Researcher: The target is damage-inducible protein DinB from a Spirochaetales bacterium.

Target sequence: MTALAILKKWVDYNEQVNRDVEKILAPLSTGASPRWETPVGSFFKSAKGILNHIASSDLAWLRRFGDNGLAPSLKPLTADLPETGIGKILFNTWDEYVALRHKLDQAWKLFVAEIPESRLDENFTYTNFQGKSVTAPWVGLILHLLNHQTHHRGALSQILDEWGIDNDYSGMTRVWML

Starting minibinder: MTPEEKIARIKFLLERFIAEVKGGAAALREEMRQGFGKPEEKLFKEFAESVKDYAEYFIKEVKEVLA

Modelled complex:
Amino acid sequence: MTALAILKKWVDYNEQVNRDVEKILAPLSTGASPRWETPVGSFFKSAKGILNHIASSDLAWLRRFGDNGLAPSLKPLTADLPETGIGKILFNTWDEYVALRHKLDQAWKLFVAEIPESRLDENFTYTNFQGKSVTAPWVGLILHLLNHQTHHRGALSQILDEWGIDNDYSGMTRVWML
Amino acid sequence: MTPEEKIARIKFLLERFIAEVKGGAAALREEMRQGFGKPEEKLFKEFAESVKDYAEYFIKEVKEVLA
């Protein structure tokens, strides 16, 4: 099995779980004090805050992949999406979140369909916040973002557990089972 | 809305604003730990712009409650 085949499975898994998150959170997005916006003691301070952080990281990196010519569909798909930035809120309403998340999941699927396998081992060099040059292969940066979704959905799962809401965002085997 | 309901809504909006500031600070700490290619000056500038956006949105929604 190729590295690209594994990335495609992980993208599929993330999309499926993102739909599951939407089913659970949709009823928590309504009313005068919607529970998805309610402050909690977690790292990103609300369910909405976690979702915004995941989406912001995805969008920023999908734009970076497109800017480096990894997949021709990424620039047009991301052109009209919100600007990213530290702590920047990309959506204010549930419907805006759903629209953005679906577009990002589509962008992910097109990205892994278009990226040439030969580009996965190529190195990317960037300057970190300390001003130091950092080099990593594209596949490692892609894997970081796929894992980043899973990591922060774990924080969301903890919030839901504290609220007594049944959930499971850990079962990656769902996309490997035939 | 009753005056009591307006106060409760504004209190929720204030608590949300505070949570947004804390969440933005958490995003800043994560980026600094991961080091994904932005200078520190740019990160703090982006965070400050986001806090301005949180405040503007808070004021907009308070105006809607009081309208």
């Amino acid at each position: 099995m190729t590295a690209l085949a594994i990335l495609k499975k992980w993208v599929d898994y993330n999309e499926q779980v993102n739909r599951d998150v939407e089913k659970i959170l949709a009823p928590l997005s309504t009313g005068a004090s919607p529970r998805w916006e309610t402050p909690v003691g977690s790292f990103f301070k609300s369910a909405k805050g976690i979702l915004n952080h995941i989406a912001s990281s995805d969008l920023a990196w999908l734009r970076r992949f497109g800017d480096n010519g990894l997949a021709p569909s990424l620039k047009p798909l991301t052109a009209d999406l919100p600007e990213t930035g530290i702590g920047k809120i990309l959506f204010n309403t549930w419907d805006e979140y759903v629209a953005l998340r679906h577009k990002l999941d589509q962008a992910w699927k097109l990205f892994v369909a278009e990226i040439p396998e030969s580009r996965l081992d190529e190195n990317f060099t960037y300057t970190n916040f300390q001003g130091k040059s950092v080099t990593a292969p594209w596949v490692g940066l892609i894997l970081h973002l796929l894992n980043h979704q899973t990591h922060h959905r774990g924080a969301l799962s903890q919030i839901l557990d504290e609220w007594g809401i049944d959930n499971d965002y850990s079962g990656m085997t769902r996309v490997w089972m035939l | 809305m009753t005056p009591e309901e307006k106060i409760a809504r504004i209190k929720f909006l204030l608590e949300r604003f505070i949570a947004e500031v804390k969440g933005g600070a958490a995003a800043l700490r994560e980026e600094m730990r991961q080091g994904f290619g932005k200078p520190e000056e740019k990160l703090f500038k982006e965070f400050a712009e986001s806090v301005k956006d949180y405040a503007e949105y808070f004021i907009k929604e308070v105006k809607e409650v009081l309208a």

Modeller: All structures and binding outcomes here come from computational prediction, not measurement.

Researcher: The first trial gives the binder asparagine in place of Gly24, phenylalanine in place of Glu30 and glutamine in place of Lys38. What happens?

Modeller: Predicted affinity decreases sharply, and the starting design remains the parent, the best design so far. The variant cannot be reliably placed on the target. In the parent, Gly24 and Lys38 make only glancing contact, while Glu30, in the first helix, hydrogen bonds to the target's His53, His148 and His152. Phenylalanine cannot make those bonds, a plausible cause, though the substitutions are not separated.

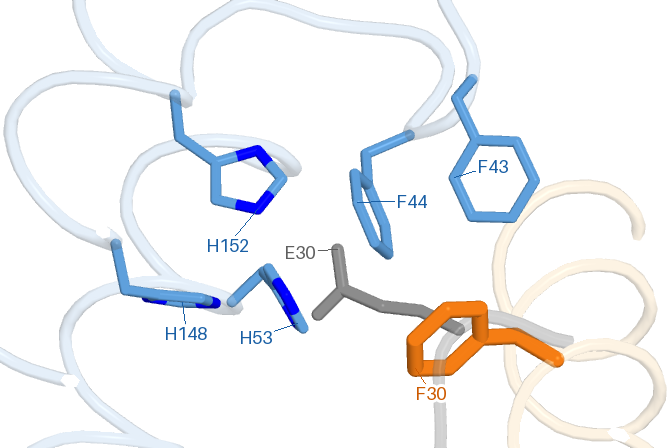
Phenylalanine in place of Glu30 near the target's His53, His148 and His152, with the old side chain gray, the new one orange and target residues blue. Each close-up shows one of several predicted models, with close polar atoms joined by dashes; only those that persist from model to model count as bonds in the text.

Researcher: What about methionine in place of Phe36, with arginine in place of Tyr57?

Modeller: This design is predicted to bind better and becomes the parent. In the binder's loop, Phe36 lies against the target's Trp61, Tyr126 and His144; methionine keeps the Trp61 contact and a backbone hydrogen bond to target Arg64. In the second helix, arginine hydrogen bonds to target Asn92, which tyrosine only rests against. That bond may offset the lost contacts, but either substitution could be responsible.

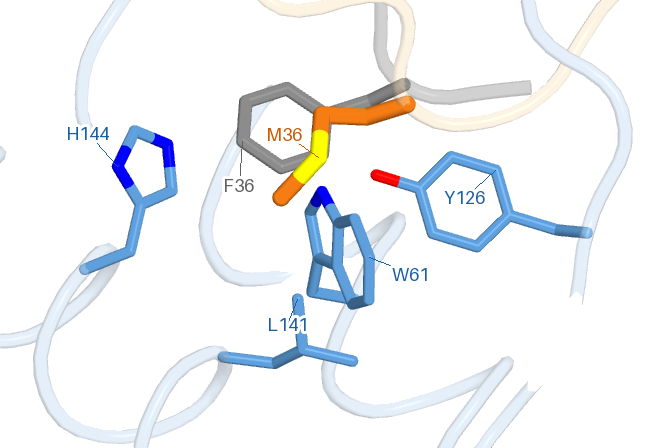
Methionine in place of Phe36, with the target's Trp61, Tyr126, Leu141 and His144.

Researcher: And valine in place of Gly37?

Modeller: Predicted affinity decreases, so the parent stays. This loop glycine only grazes the target's Arg64, Tyr126 and Thr127. Valine presses against Arg64 and Tyr126, but binder Glu30 loses its bond to His148, and binder Met36 its bond to Arg64. A branched side chain may push the loop out of position.

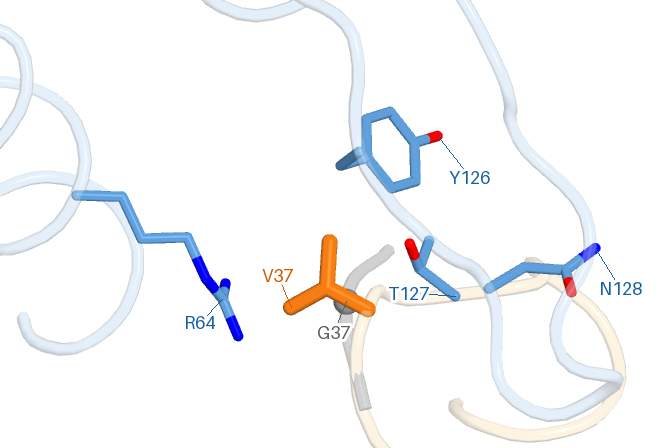
Valine in place of Gly37, with the target's Arg64, Tyr126, Thr127 and Asn128.

Researcher: How does asparagine in place of Glu46 fare alongside serine in place of Arg57?

Modeller: The pair is predicted to bind worse and is dropped. Like glutamate, asparagine lies against the target's Gly85 and Ile86 and bonds to the Ile86 backbone. Serine loses the bond to target Asn92, presumably being too short, which makes it the likelier cause. Binder Met36 also loses its Arg64 bond.

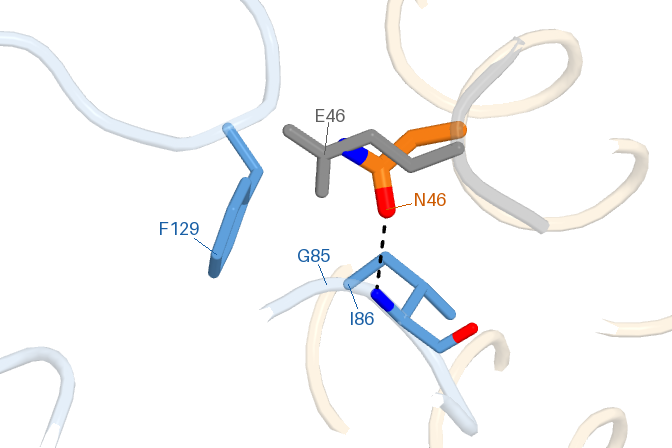
Asparagine in place of Glu46, with the target's Gly85, Ile86 and Phe129.

Researcher: Next come methionine in place of Phe12, valine in place of Lys22 and leucine in place of Glu30.

Modeller: Predicted affinity falls steeply, and none is kept. Leucine has no polar group for the target's histidines and only brushes His53. Phe12 covers the target's Ser33, Pro34 and Glu37, whereas methionine reaches just Ser33. Position 22 shifts from the target's Phe43 and Phe44 to its Lys45. I suspect the lost histidine bonds most, but all the changes could contribute.

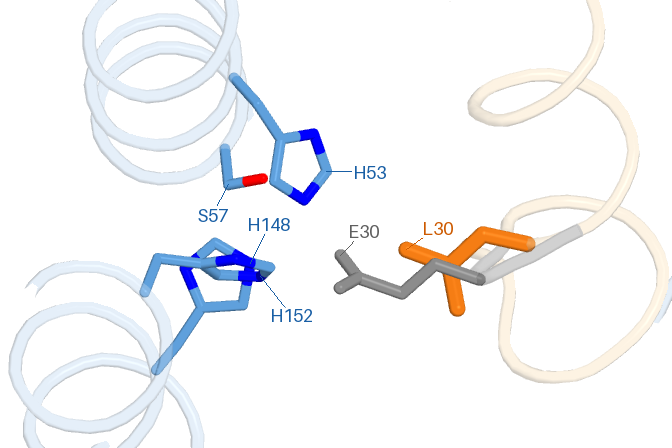
Leucine in place of Glu30, with the target's His53, Ser57, His148 and His152.

Researcher: What does lysine in place of Tyr54 do?

Modeller: It is predicted to bind worse, leaving the parent unchanged. Tyr54, in the second helix, rests on the target's Gly87 and Ile89 and bonds to the Gly87 backbone. Lysine retains that bond and the Ile89 contact but no longer packs against Gly87, and binder Ser50 loses its bond to the backbone of target Lys88. A flat ring probably fits this target loop better than a flexible chain.

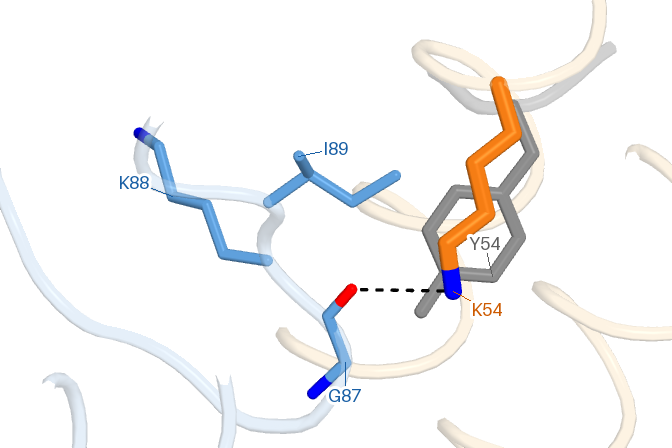
Lysine in place of Tyr54, with the target's Gly87, Lys88 and Ile89.

Researcher: Suppose we have glycine in place of Glu20, leucine in place of Gly23 and arginine in place of Gly35.

Modeller: A large decrease in predicted affinity rules that set out, and no dependable binding arrangement emerges. In the parent, Glu20 touches target Ile89, Gly23 makes a backbone hydrogen bond with target Phe44, and Gly35 skims the target's Tyr126, Asn128 and Phe129. Bulky replacements for the glycines could obstruct this close approach, while a new glycine could loosen the helix.

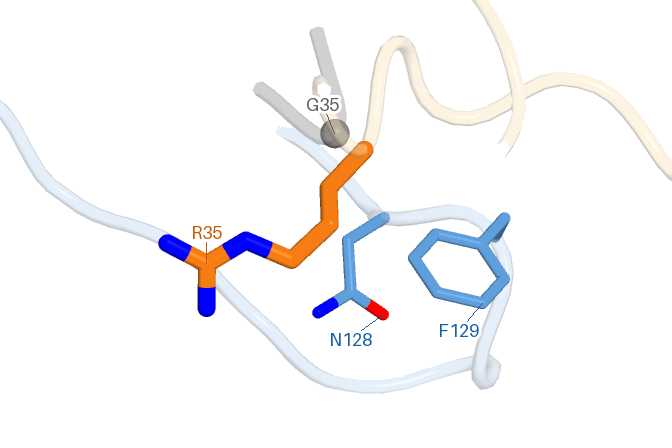
Arginine in place of Gly35, with the target's Asn128 and Phe129.

Researcher: And tyrosine in place of Phe12, leucine in place of Gln34 and glutamine in place of Ser50?

Modeller: This variant is predicted to bind far worse and is discarded. Its position on the target is uncertain, so only the old contacts offer clues. Gln34 bonds to target His144, which leucine's side chain cannot do. Ser50 bonds to the backbone of the target's Ile86 and Lys88, where glutamine may be too long. The effect of tyrosine's added hydroxyl is unknown.

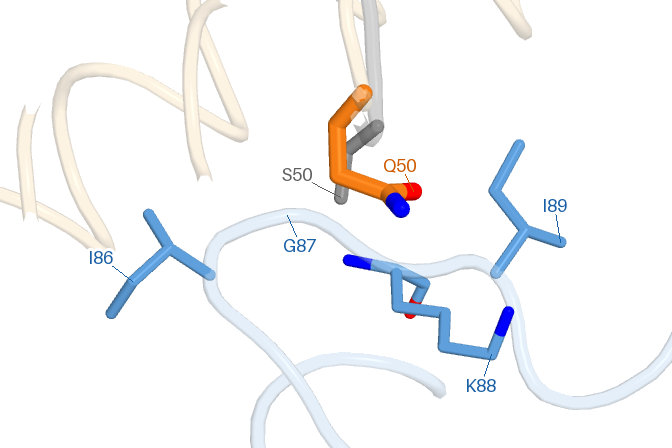
Glutamine in place of Ser50, with the target's Ile86, Gly87, Lys88 and Ile89.

Researcher: What follows from leucine in place of Met32 and glutamate in place of Gln34?

Modeller: Predicted affinity decreases, and the parent stands. Leucine lies against target Phe129 as methionine does, although binder Glu40 loses its backbone bond with that residue. Glutamate gives up the hydrogen bond to target His144. Perhaps that histidine needs glutamine's amide as a donor, but leucine may share the blame.

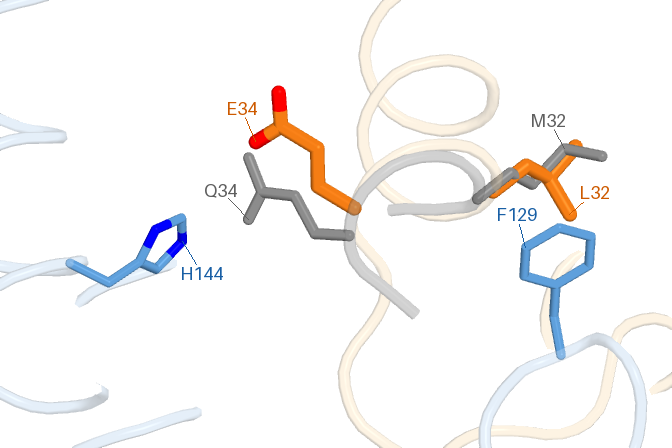
Glutamate in place of Gln34 and leucine in place of Met32, with the target's Phe129 and His144.

Researcher: How about alanine in place of Gly37?

Modeller: The binder is predicted to bind worse, so glycine stays. Alanine adds contact with target Tyr126, while binder Met36 loses its Arg64 bond. Since both valine and a lone methyl group are unfavorable, the loop probably needs glycine's small size or backbone freedom.

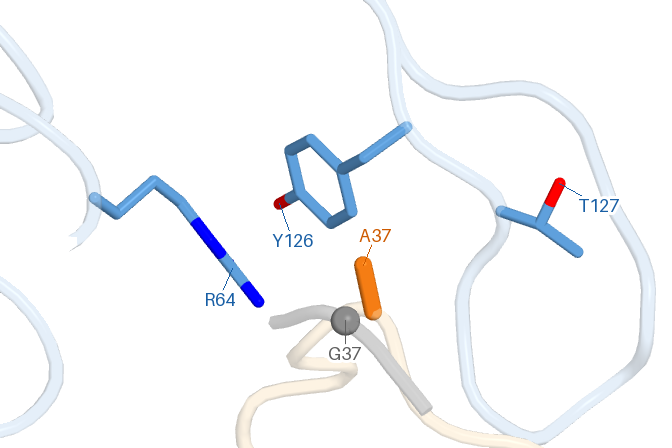
Alanine in place of Gly37, with the target's Arg64, Tyr126 and Thr127.

Researcher: And alanine in place of Leu43?

Modeller: Predicted affinity increases, making this the new parent. Leucine, in the second helix, touches the target's Ile86 and Phe129; alanine keeps only Phe129. However, the binder's Met32 backbone now bonds to target Gln130, its Lys38 meets Ile86, and its Pro39 meets Thr127. Removing bulk seems to let the loop region settle against the target. The Met36 bond to Arg64 disappears here too, so losing it need not be harmful.

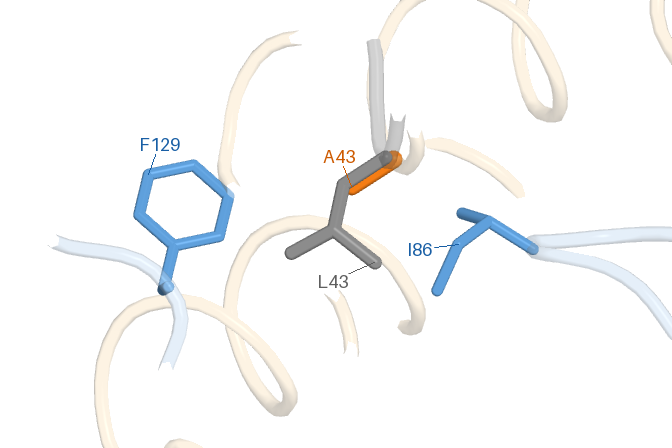
Alanine in place of Leu43, with the target's Ile86 and Phe129.

Researcher: What is the effect of glutamate in place of Lys22?

Modeller: Predicted affinity is essentially unchanged, and the parent is retained. Both side chains lie against target Lys45. Reversing the charge might seem attractive beside a lysine, but no salt bridge appears, suggesting that charge matters little here.

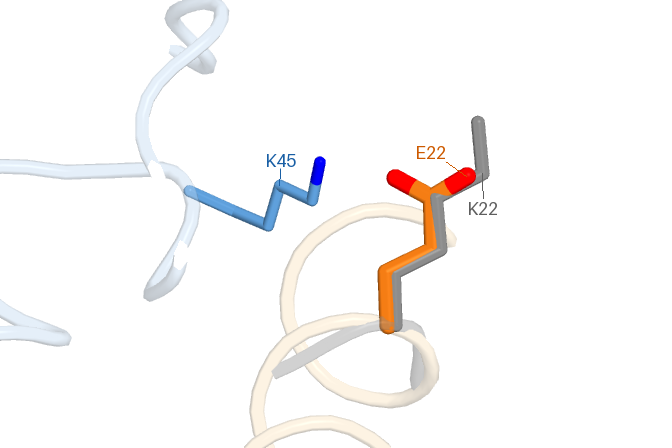
Glutamate in place of Lys22, with the target's Lys45.

Researcher: Now take alanine in place of Glu15, valine in place of Lys22 and glutamine in place of Lys42.

Modeller: Together they are predicted to bind better, and all pass into the parent. Alanine sits against target Pro39, which glutamate hardly reaches, and a methyl group suits that nonpolar ring. Valine leaves target Lys45 and only grazes the target's Phe43 and Phe44. Position 42 has no lasting contact either way. Binder Glu20 and Ala26 lose some packing, so the contacts explain the gain poorly and single out no substitution.

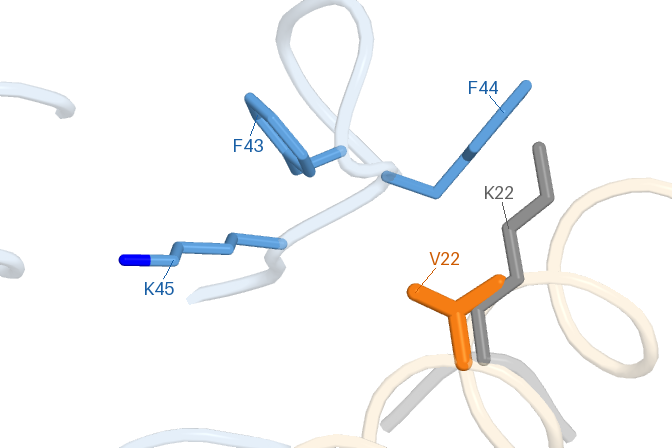
Valine in place of Lys22, with the target's Phe43, Phe44 and Lys45.

Researcher: What about leucine in place of Met32, isoleucine in place of Met36 and lysine in place of Arg57?

Modeller: Predicted affinity decreases, and the parent carries on. Leucine keeps target Phe129 but loses the backbone bond to Gln130. Isoleucine keeps target Trp61 but loses His144. In this parent, Arg57 bonds to target Asn92 and forms a salt bridge with Glu37, despite nearby Lys48; lysine just brushes Asn92. Positive charge alone appears insufficient, though each substitution gives something up.

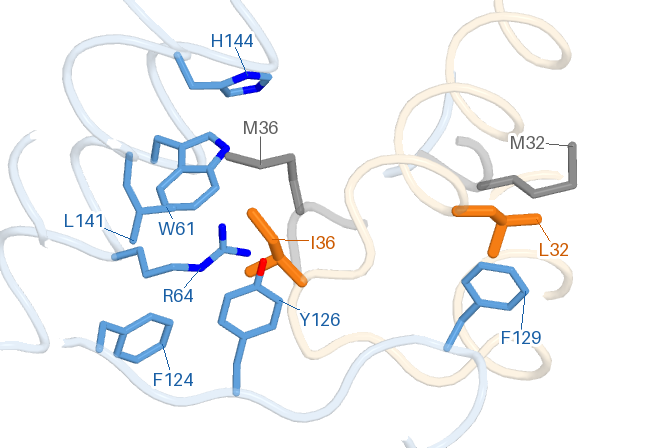
Isoleucine in place of Met36 and leucine in place of Met32, with target residues including Trp61, Phe129 and His144.

Researcher: Consider methionine in place of Glu30, aspartate in place of Glu40 and glycine in place of Tyr54.

Modeller: That combination is predicted to bind much worse and is set aside. Methionine loses hold of the target's histidines, and glycine loses its Gly87 and Ile89. Aspartate retains little contact with target Phe129, and the backbone bond there goes. Every nonpolar replacement for Glu30 accompanies a large predicted loss, although always with other substitutions.

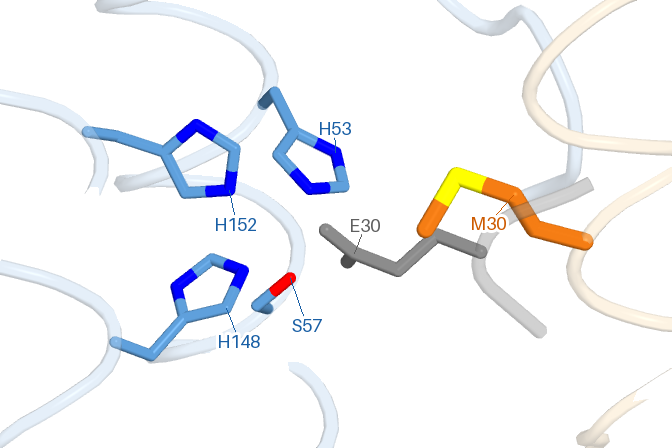
Methionine in place of Glu30, with the target's His53, Ser57, His148 and His152.

Researcher: And arginine in place of Glu20, alanine in place of Glu31 and glutamine in place of Glu46?

Modeller: Predicted affinity drops greatly, so the parent holds. Arginine gains packing against target Ile89 but brings positive charge near Lys48. Alanine loses most of glutamate's contact with target Ile86, while glutamine preserves the contacts at position 46. Binder Asp53 also loses its salt bridge with target Lys88. Removing these acidic groups near target lysines may be costly, but lost packing could matter too.

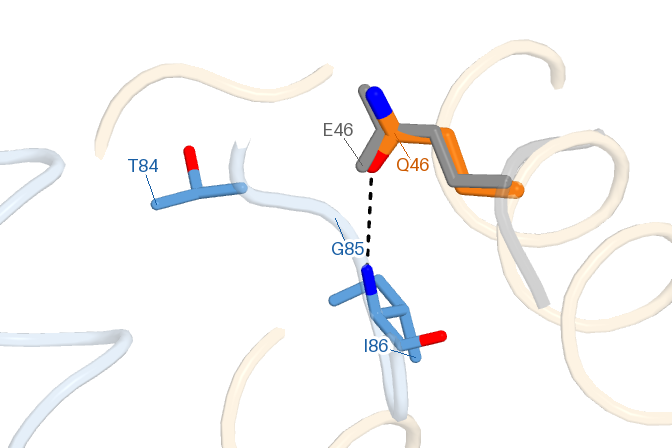
Glutamine in place of Glu46, with the target's Thr84, Gly85 and Ile86.

Researcher: Which design is best overall?

Modeller: The last parent, which is predicted to bind far better than the start and has a confidently modelled interface. It carries Ala15, Val22, Met36, Gln42, Ala43 and Arg57.

Final sequence: MTPEEKIARIKFLLARFIAEVVGGAAALREEMRQGMGKPEEQAFKEFAESVKDYAERFIKEVKEVLA

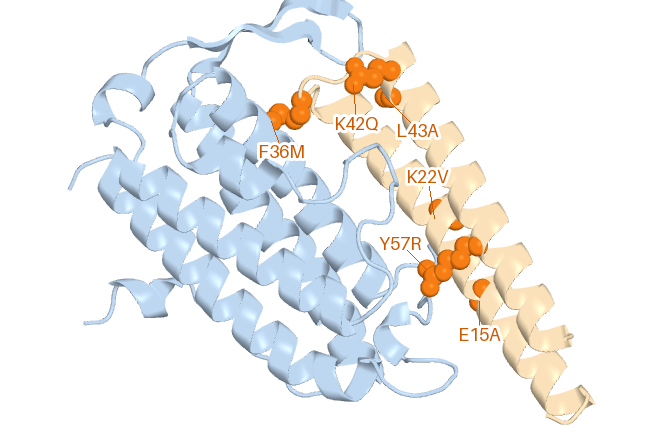
The final complex, with the target pale blue, the binder pale orange and side chains that differ from the start as orange spheres.

Researcher: What does this target want from a binder?

Modeller: The predictions favor polar partners for its histidines: binder Glu30 for His53, His148 and His152, and Gln34 for His144. Along the target loop from Gly85 to Ile89, they favor an aromatic Tyr54, a small hydrogen-bonding Ser50 and an acidic Asp53. Binder Arg57 reaches the target's Glu37 and Asn92, while Phe12 covers its Ser33 and Pro34, and the flexible Met32 and Met36 meet its Phe129 and Trp61.

They also favor small residues in and near the binder's loop, particularly Gly37 and Ala43. Single substitutions support those two and Tyr54; the other preferences are less certain. Avoid nonpolar residues at position 30, side chains at 37, and probably bulk at 23 or 35 and positive charge at 20.